Client: The target is phage gp6-like head-tail connector protein: MLDLTRTKSYLQVDFEDDDDFINLLVNASYIYLQNCTGKDFSQINNSLADLFCLALIKECYDNRDLTVAKAGDKLRHVMQSILIQLTYN

The starting antibody Fv, with heavy (HC) and light (LC) chains each numbered sequentially, is: VH: QVQLVQSGAEVKKPGSSVKVSCKASGYNIALHFMNWVRQAPGQGLEWMGEIAALLDSAYYNEKFKAKATITADKSTSTAYMELSSLRSEDTAVYYCARLPNNSPDPLDYWGQGTTVTVSS VL: DIQMTQSPSSLSASVGDRVTITCRASQDISKYLNWYQQKPGKAPKLLIYYANNLQSGVPSRFSGSGSGTDFTFTISSLQPEDIATYFCQQSLRAPFTFGGGTKVEIK

Modelled complex:
């Protein structure tokens, strides 16, 4: 599962003002992934799951109007391929 | 078959910079993290950072954050690491290495290494 | 940061000997511990991942065990081609730190 420091590095954020928001996005992205796959990736290390969640978090962070679900719909082509791999592998 | 091919050896003067390339083949670089690992002469291995090629965004070991810039170009399946303000202690072999996209996450394939020598 | 303490730093053994290398983590890393072999002038090669899983194509004389903080790497019968430096690495949390290495030589 992503932690705050790793996530902030990928977002290119070096300040603390958004830490609570970023933590919310991390949690919401893993819940979204669990809802899509039926698997709980927050309890294991899986780099593809982390990559999936980073893509969602970055989209929501860059576009503060988006929910995680709306970000997933926007990124559907990339997300669909990743979701298939995570679901069946 | 998975292969990581790095750019050739470099001899550099102090204060200059160098950019090492790592060309990936046999898999989709966008679905994996790529790592950079350093080995100074006669020393052990040090993890420098990782990059998500899908996002062209990186996470650094704090020790190397001011020294290294890690980037990737998905269209050419190539990762890069640039080292700035080179000093003699930056003399090392630099490796790229792949994380698989399944758990657990070892470094399963390595580039051949790029020797960077910094001397006056 | 998670420190990895590897011992011994070097050893010398005869062909056919059982060789054991240990690695201790400064905090619980579960089974997120990997072992690599590096021959002189070559890149490291993955041997063991997730403490005890043998990578494809690696001879069965290599094995790993442990969980938590204490890990063991074993060569059941040392061969001449096993002359190398061996490294452990934790893969639980960045920075993904390596042990200091163990140089294995033939007597």
């Amino acid at each position: 599962m992503l932690d705050l420091t790793r996530t902030k590095s990928y977002l290119q954020v070096d300040f603390e003002d958004d830490d609570d928001f970023i933590n919310l996005l991390v949690n919401a992205s893993y819940i979204y992934l669990q809802n899509c796959t039926g698997k709980d990736f927050s309890q294991i290390n899986n780099s593809l799951a982390d990559l999936f969640c980073l893509a969602l978090i970055k989209e929501c962070y860059d576009n503060r109007d988006l929910t995680v679900a709306k970000a997933g719909d926007k990124l559907r082509h990339v997300m669909q391929s990743i979701l298939i791999q995570l679901t069946y592998n | 078959q998975v292969q990581l091919v790095q750019s050739g050896a470099e001899v550099k003067k102090p204060g200059s910079s160098v950019k090492v390339s790592c060309k990936a083949s046999g898999y989709n670089i966008a679905l994996h993290f790529m790592n950079w690992v350093r080995q100074a002469p006669g020393q052990g291995l040090e993890w420098m950072g990782e990059i998500a090629a899908l996002l062209d965004s990186a996470y650094y070991n704090e020790k190397f954050k001011a020294k290294a810039t890690i980037t990737a170009d998905k269209s050419t399946s190539t990762a890069y690491m640039e080292l700035s303000s080179l000093r003699s202690e930056d003399t090392a072999v630099y490796y790229c290495a792949r994380l698989p996209n399944n758990s657990p996450d070892p470094l399963d394939y390595w580039g051949q290494g790029t020797t960077v020598t910094v001397s006056s | 940061d998670i420190q990895m303490t590897q011992s011994p730093s070097s050893l010398s053994a005869s062909v056919g000997d059982r060789v054991t290398i240990t690695c201790r983590a400064s905090q619980d890393i579960s089974k997120y511990l990997n072992w690599y072999q590096q021959k002189p002038g070559k890149a490291p090669k993955l041997l063991i991942y997730y403490a005890n899983n043998l990578q494809s194509g690696v001879p069965s004389r290599f094995s790993g065990s442990g969980s938590g903080t204490d890990f063991t790497f074993t060569i059941s019968s040392l061969q001449p081609e096993d002359i190398a430096t061996y490294f452990c690495q934790q893969s639980l949390r960045a920075p993904f730190t390596f042990g200091g290495g163990t140089k294995v030589e033939i007597k």

Consultant: All structures and binding effects here are computed rather than measured.

Client: What does HC L54I + LC Y32A do?

Consultant: It ranks worse than the starting design. HC L54, in CDR-H2, rests against target L51 and V78, whereas isoleucine only grazes L51 and M79. Alanine gives up the tyrosine's packing on target N45, and LC L92 loses its backbone hydrogen bond there. Either mutation could be responsible.

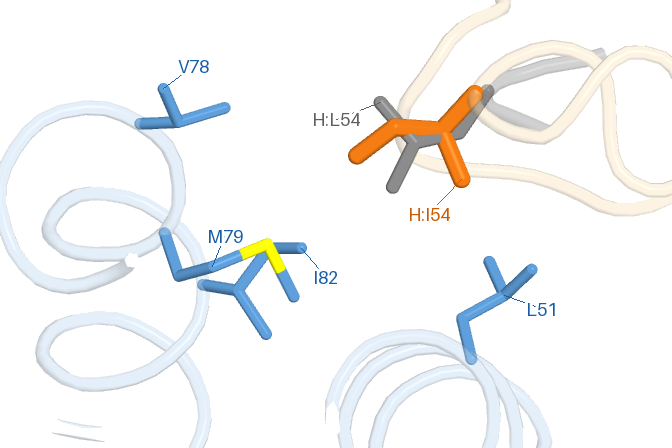
HC L54I beside target L51, V78, M79 and I82, with the old side chain gray, the new one orange and the target blue. Here and below, any dashes link polar atoms that lie close in one sampled model; some don't hold up in repeat predictions, and the text doesn't count them.

Client: And HC N101G?

Consultant: It ranks about level, so the incumbent stays. This CDR-H3 asparagine touches target L48 and hydrogen-bonds to Q85; glycine instead bonds to N46 through its backbone. The side chain appears dispensable.

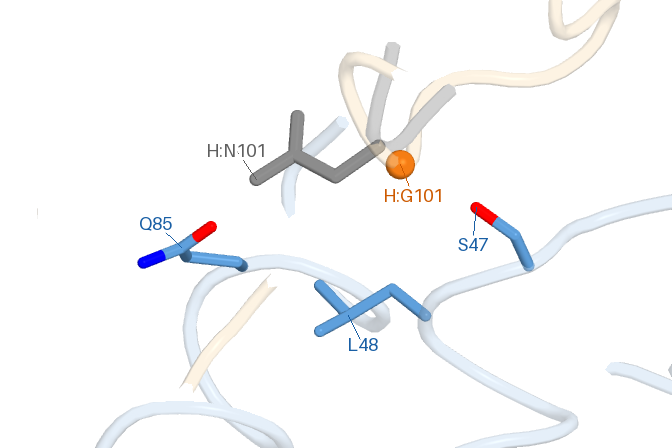
HC N101G with target S47, L48 and Q85.

Client: How does HC A52S fare?

Consultant: Predicted affinity is essentially unchanged, and the mutation is set aside. Both small residues sit against target Y10, while nearby gains in packing may offset hydrogen bonds lost from CDR-H3.

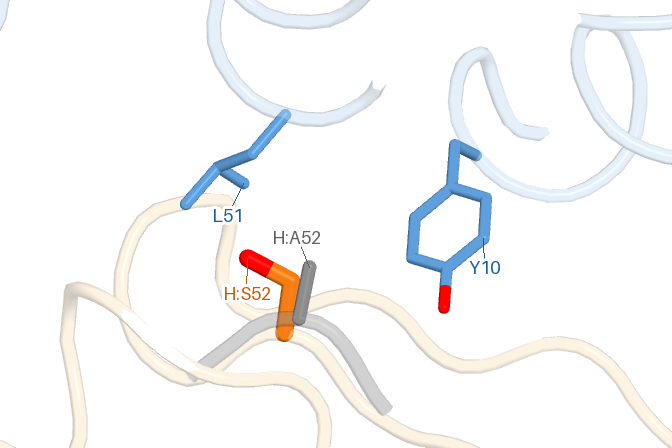
HC A52S near target Y10 and L51.

Client: What about HC S57N + HC N101S?

Consultant: The pair underperforms in silico. Asparagine keeps the serine's hydrogen bond to the target Y10 backbone and adds one to Q12. HC S101 still touches L48 but drops the Q85 bond, and HC L54 leaves V78. An added hydrogen bond does not guarantee a better design.

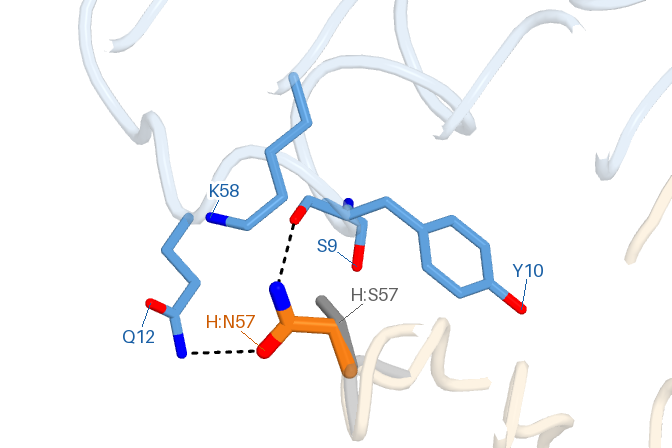
HC S57N with target S9, Y10, Q12 and K58.

Client: HC L31S?

Consultant: That is expected to reduce affinity. The CDR-H1 leucine packs against I82 on a target helix, while serine merely brushes L48 and L51. HC L54 also loses V78. A small polar residue probably covers this hydrophobic patch poorly.

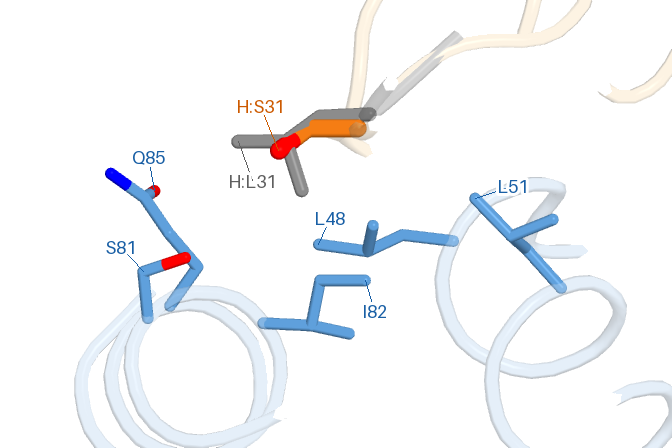
HC L31S among target L48, L51, S81, I82 and Q85.

Client: How about HC L54K + HC Y59E + HC N101S + HC N102A?

Consultant: This variant ranks far worse. No reliable binding arrangement emerges, so its contacts are unknown. It puts charges where leucine met target L51 and V78 and where tyrosine spanned T5, R6, S9 and Y10. That is plausibly costly, but the mutations cannot be judged separately.

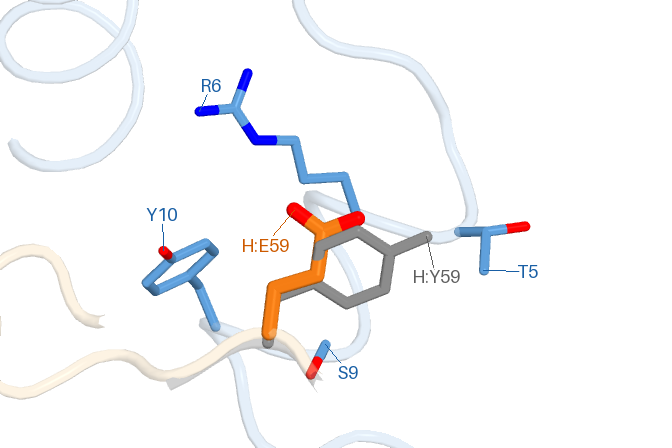
HC Y59E, overlaid on the earlier design's pose, with target T5, R6, S9 and Y10.

Client: What happens with HC E50D + HC L55I?

Consultant: Affinity is expected to fall. Aspartate keeps the salt bridge to target R6 and the hydrogen bond to Y10, but no longer packs on Y10, and neither does HC A52. Isoleucine retains the leucine's contacts with target L54, A55 and K58. The shorter acid may fit less snugly, though the branched isoleucine could matter too.

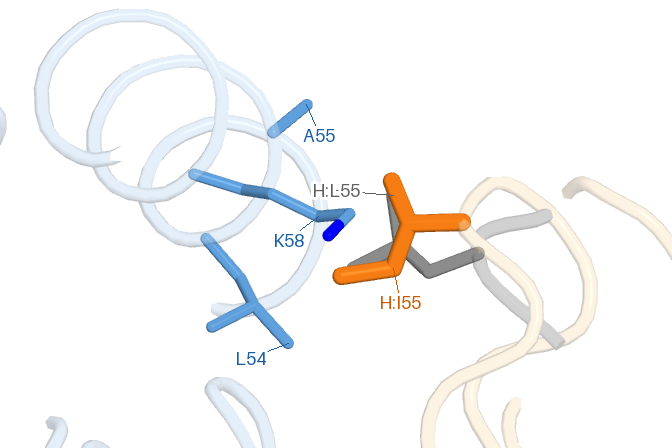
HC L55I against target L54, A55 and K58.

Client: And HC L31Y + HC N101S + HC S103I + LC S91D?

Consultant: It underperforms badly in silico. Tyrosine still meets target I82, and HC S101 keeps L48 without the Q85 bond. Isoleucine forfeits HC S103's hydrogen bond to the target N45 backbone and its contact with N46. LC D91 gains a backbone bond to N45. No single cause can be picked out.

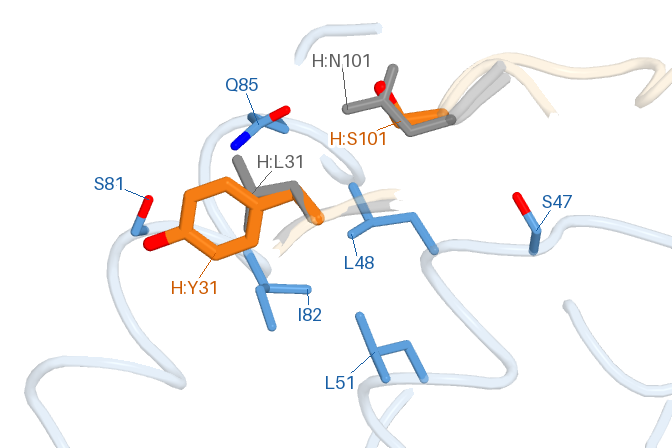
HC L31Y + HC N101S with target S47, L48, L51, S81, I82 and Q85.

Client: What does HC S57G + HC N101G give?

Consultant: It ranks better and becomes the incumbent. The glycines give up the hydrogen bonds to target Y10 and Q85, while HC L55 gains packing on L51 and HC L99 on S47. HC N101G alone was neutral, which points to HC S57G, at least in this pairing. Glycine may let CDR-H2 settle more comfortably.

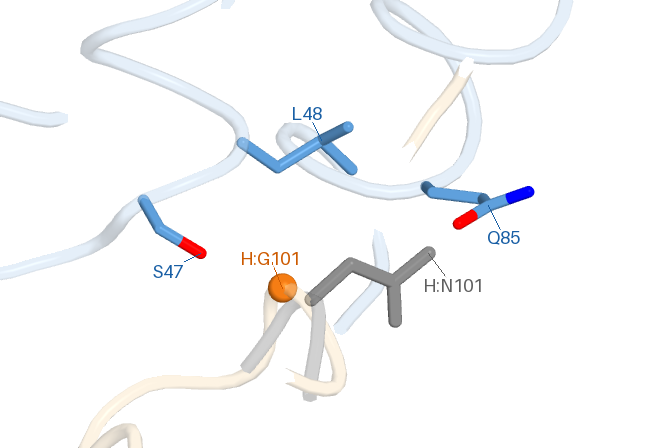
HC N101G beside target S47, L48 and Q85.

Client: HC A58L?

Consultant: A large reduction in affinity is expected. Alanine and leucine make the same backbone hydrogen bond to target S9, so the contacts don't explain it. Perhaps the larger side chain disturbs CDR-H2.

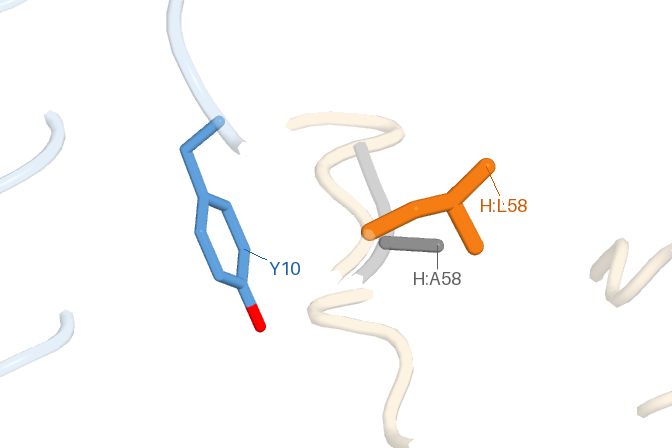
HC A58L near target Y10.

Client: What about LC A94M?

Consultant: It is expected to enhance affinity and is carried forward. The CDR-L3 alanine has no lasting target contact, but methionine reaches R6. Its long, flexible side chain probably lies along the nonpolar part of that arginine, extending the interface.

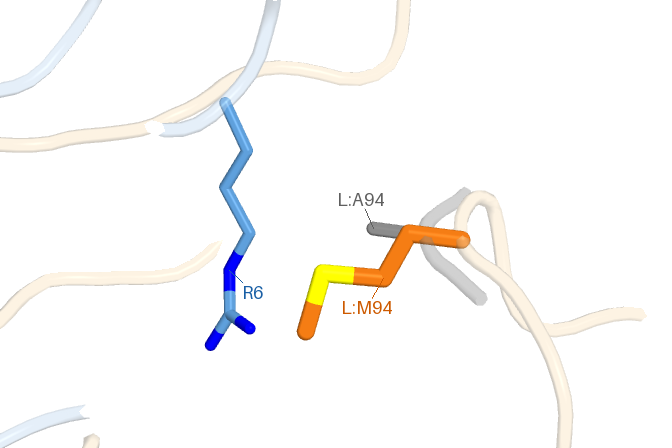
LC A94M with target R6.

Client: How does HC A52S + HC A58S + HC P100T + LC L92K compare?

Consultant: It outperforms the incumbent in silico and replaces it. HC S58 and LC K92 preserve the backbone bonds to target S9 and N45, and HC T100, like the proline, has no steady contact. HC S52 loosens on target Y10 as HC L55 gains packing there. Contact with V78 and some CDR-H3 hydrogen bonds disappear, so the source of the gain is unclear.

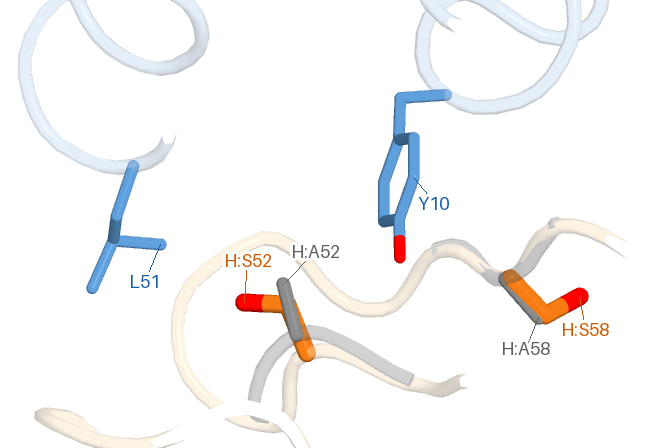
HC A58S + HC A52S near target Y10 and L51.

Client: And HC F33V + HC P104L?

Consultant: That ranks much worse. The CDR-H1 phenylalanine bridges target Y10, S47, L51 and L54, while valine reaches only L51. HC L54 also loses L51, and HC Y59 loses Y10. HC position 104 hardly meets target N45 either way. The missing ring is the likelier cause, though replacing proline could alter CDR-H3.

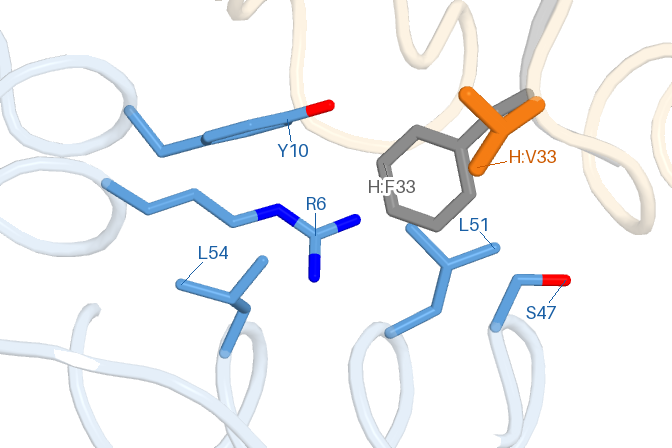
HC F33V among target R6, Y10, S47, L51 and L54.

Client: HC N102Q?

Consultant: It makes little difference in silico and is not kept. The asparagine's hydrogen bond to target N46 gives way to a glancing contact, suggesting that this bond contributes little.

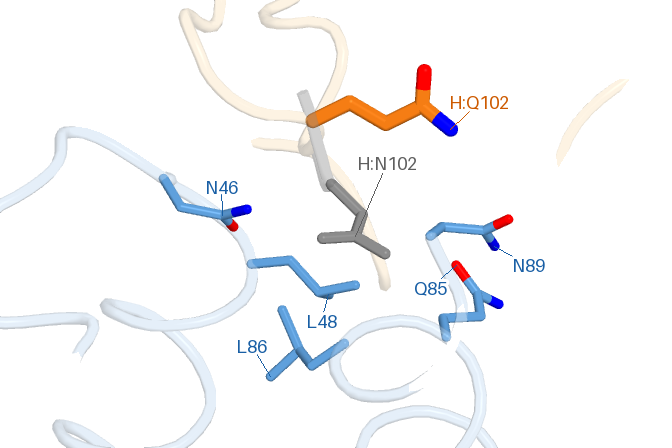
HC N102Q with target N46, L48, Q85, L86 and N89.

Client: What does HC S103A do?

Consultant: It ranks alongside the incumbent, which stays. Serine now only skims target N45 and N46, and alanine rests on N46. The hydroxyl seems unnecessary in this setting.

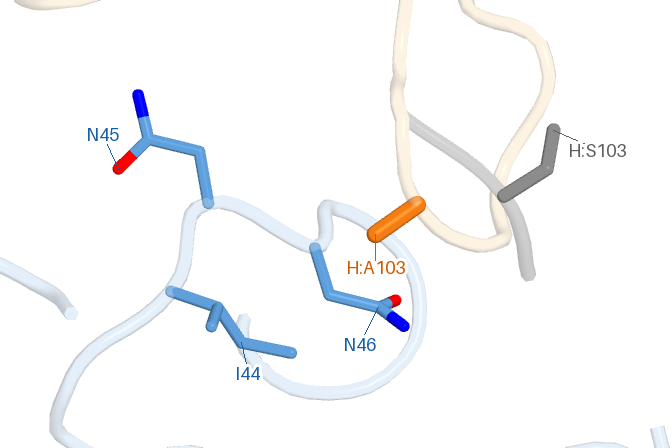
HC S103A beside target I44, N45 and N46.

Client: How about HC I51Q + HC Y59L + HC L99I + LC Y32V?

Consultant: The variant is expected to reduce affinity sharply. HC L59 keeps target R6 and S9 but loses T5 and Y10. LC V32 loses the tyrosine's packing and hydrogen bond at N45. HC positions 51 and 99 remain marginal to the interface. Removing the tyrosines is a plausible cause, though neither is isolated.

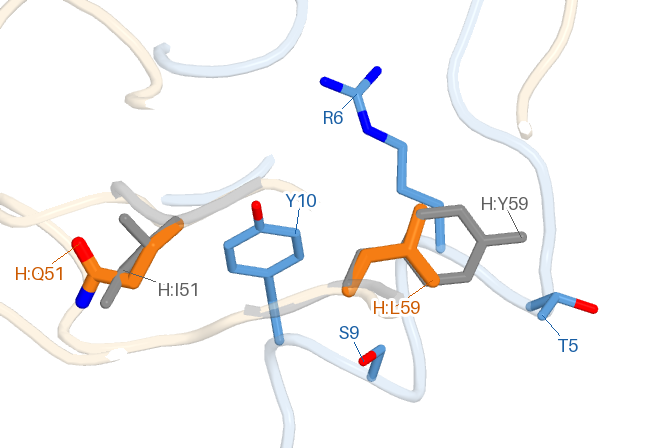
HC Y59L + HC I51Q with target T5, R6, S9 and Y10.

Client: And LC K92Q?

Consultant: Predicted affinity holds steady, and lysine stays. Both residues bond to target N45 through their backbone, so the positive charge appears unimportant.

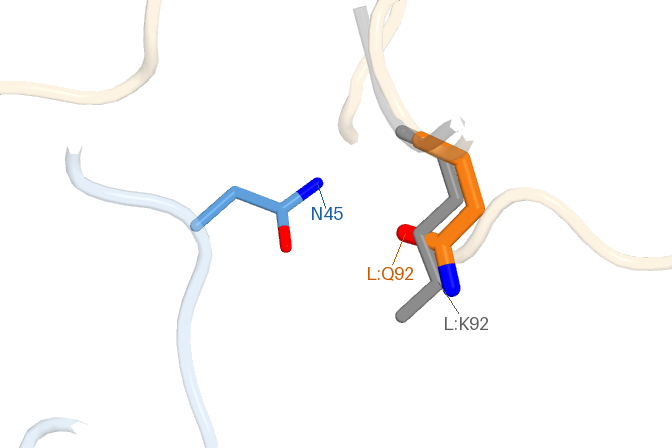
LC K92Q next to target N45.

Client: Which design is best overall?

Consultant: The incumbent, carrying HC A52S + HC S57G + HC A58S + HC P100T + HC N101G + LC L92K + LC A94M. It ranks far better than the start, with a confidently predicted interface. Its sequence is: VH: QVQLVQSGAEVKKPGSSVKVSCKASGYNIALHFMNWVRQAPGQGLEWMGEISALLDGSYYNEKFKAKATITADKSTSTAYMELSSLRSEDTAVYYCARLTGNSPDPLDYWGQGTTVTVSS VL: DIQMTQSPSSLSASVGDRVTITCRASQDISKYLNWYQQKPGKAPKLLIYYANNLQSGVPSRFSGSGSGTDFTFTISSLQPEDIATYFCQQSKRMPFTFGGGTKVEIK

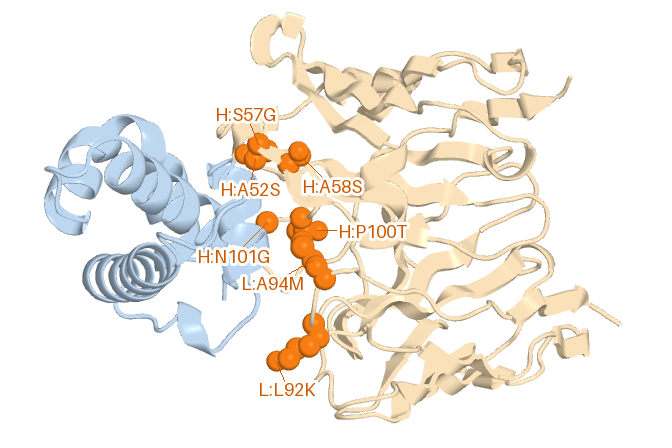
The final complex, with the target pale blue, the binder pale orange and side chains differing from the start as orange spheres.

Client: What does this target want from a binder?

Consultant: The predictions favor aromatic and aliphatic cover across its helices. HC F33 spans target Y10, S47, L51 and L54, and HC Y59 lies along T5, R6, S9 and Y10. Leucines at HC 31, 54 and 55 cover the hydrophobic surface around target I82, L51 and L54. Target R6 pairs with the acid HC E50 and accepts packing from LC M94, the clearest single gain. LC Y32 and the CDR-L3 backbone hold the target loop at N45, while HC D105 hydrogen-bonds to S47.

Small residues are favored at HC 57 and 58, whereas HC 101, 102 and 103 and LC 92 tolerate some substitutions. Avoid leucine at HC 58 and serine at HC 31. Shrinking the aromatics, shortening HC E50 or adding charge at the hydrophobic contacts also looks unfavorable, although that evidence comes only from combined mutations.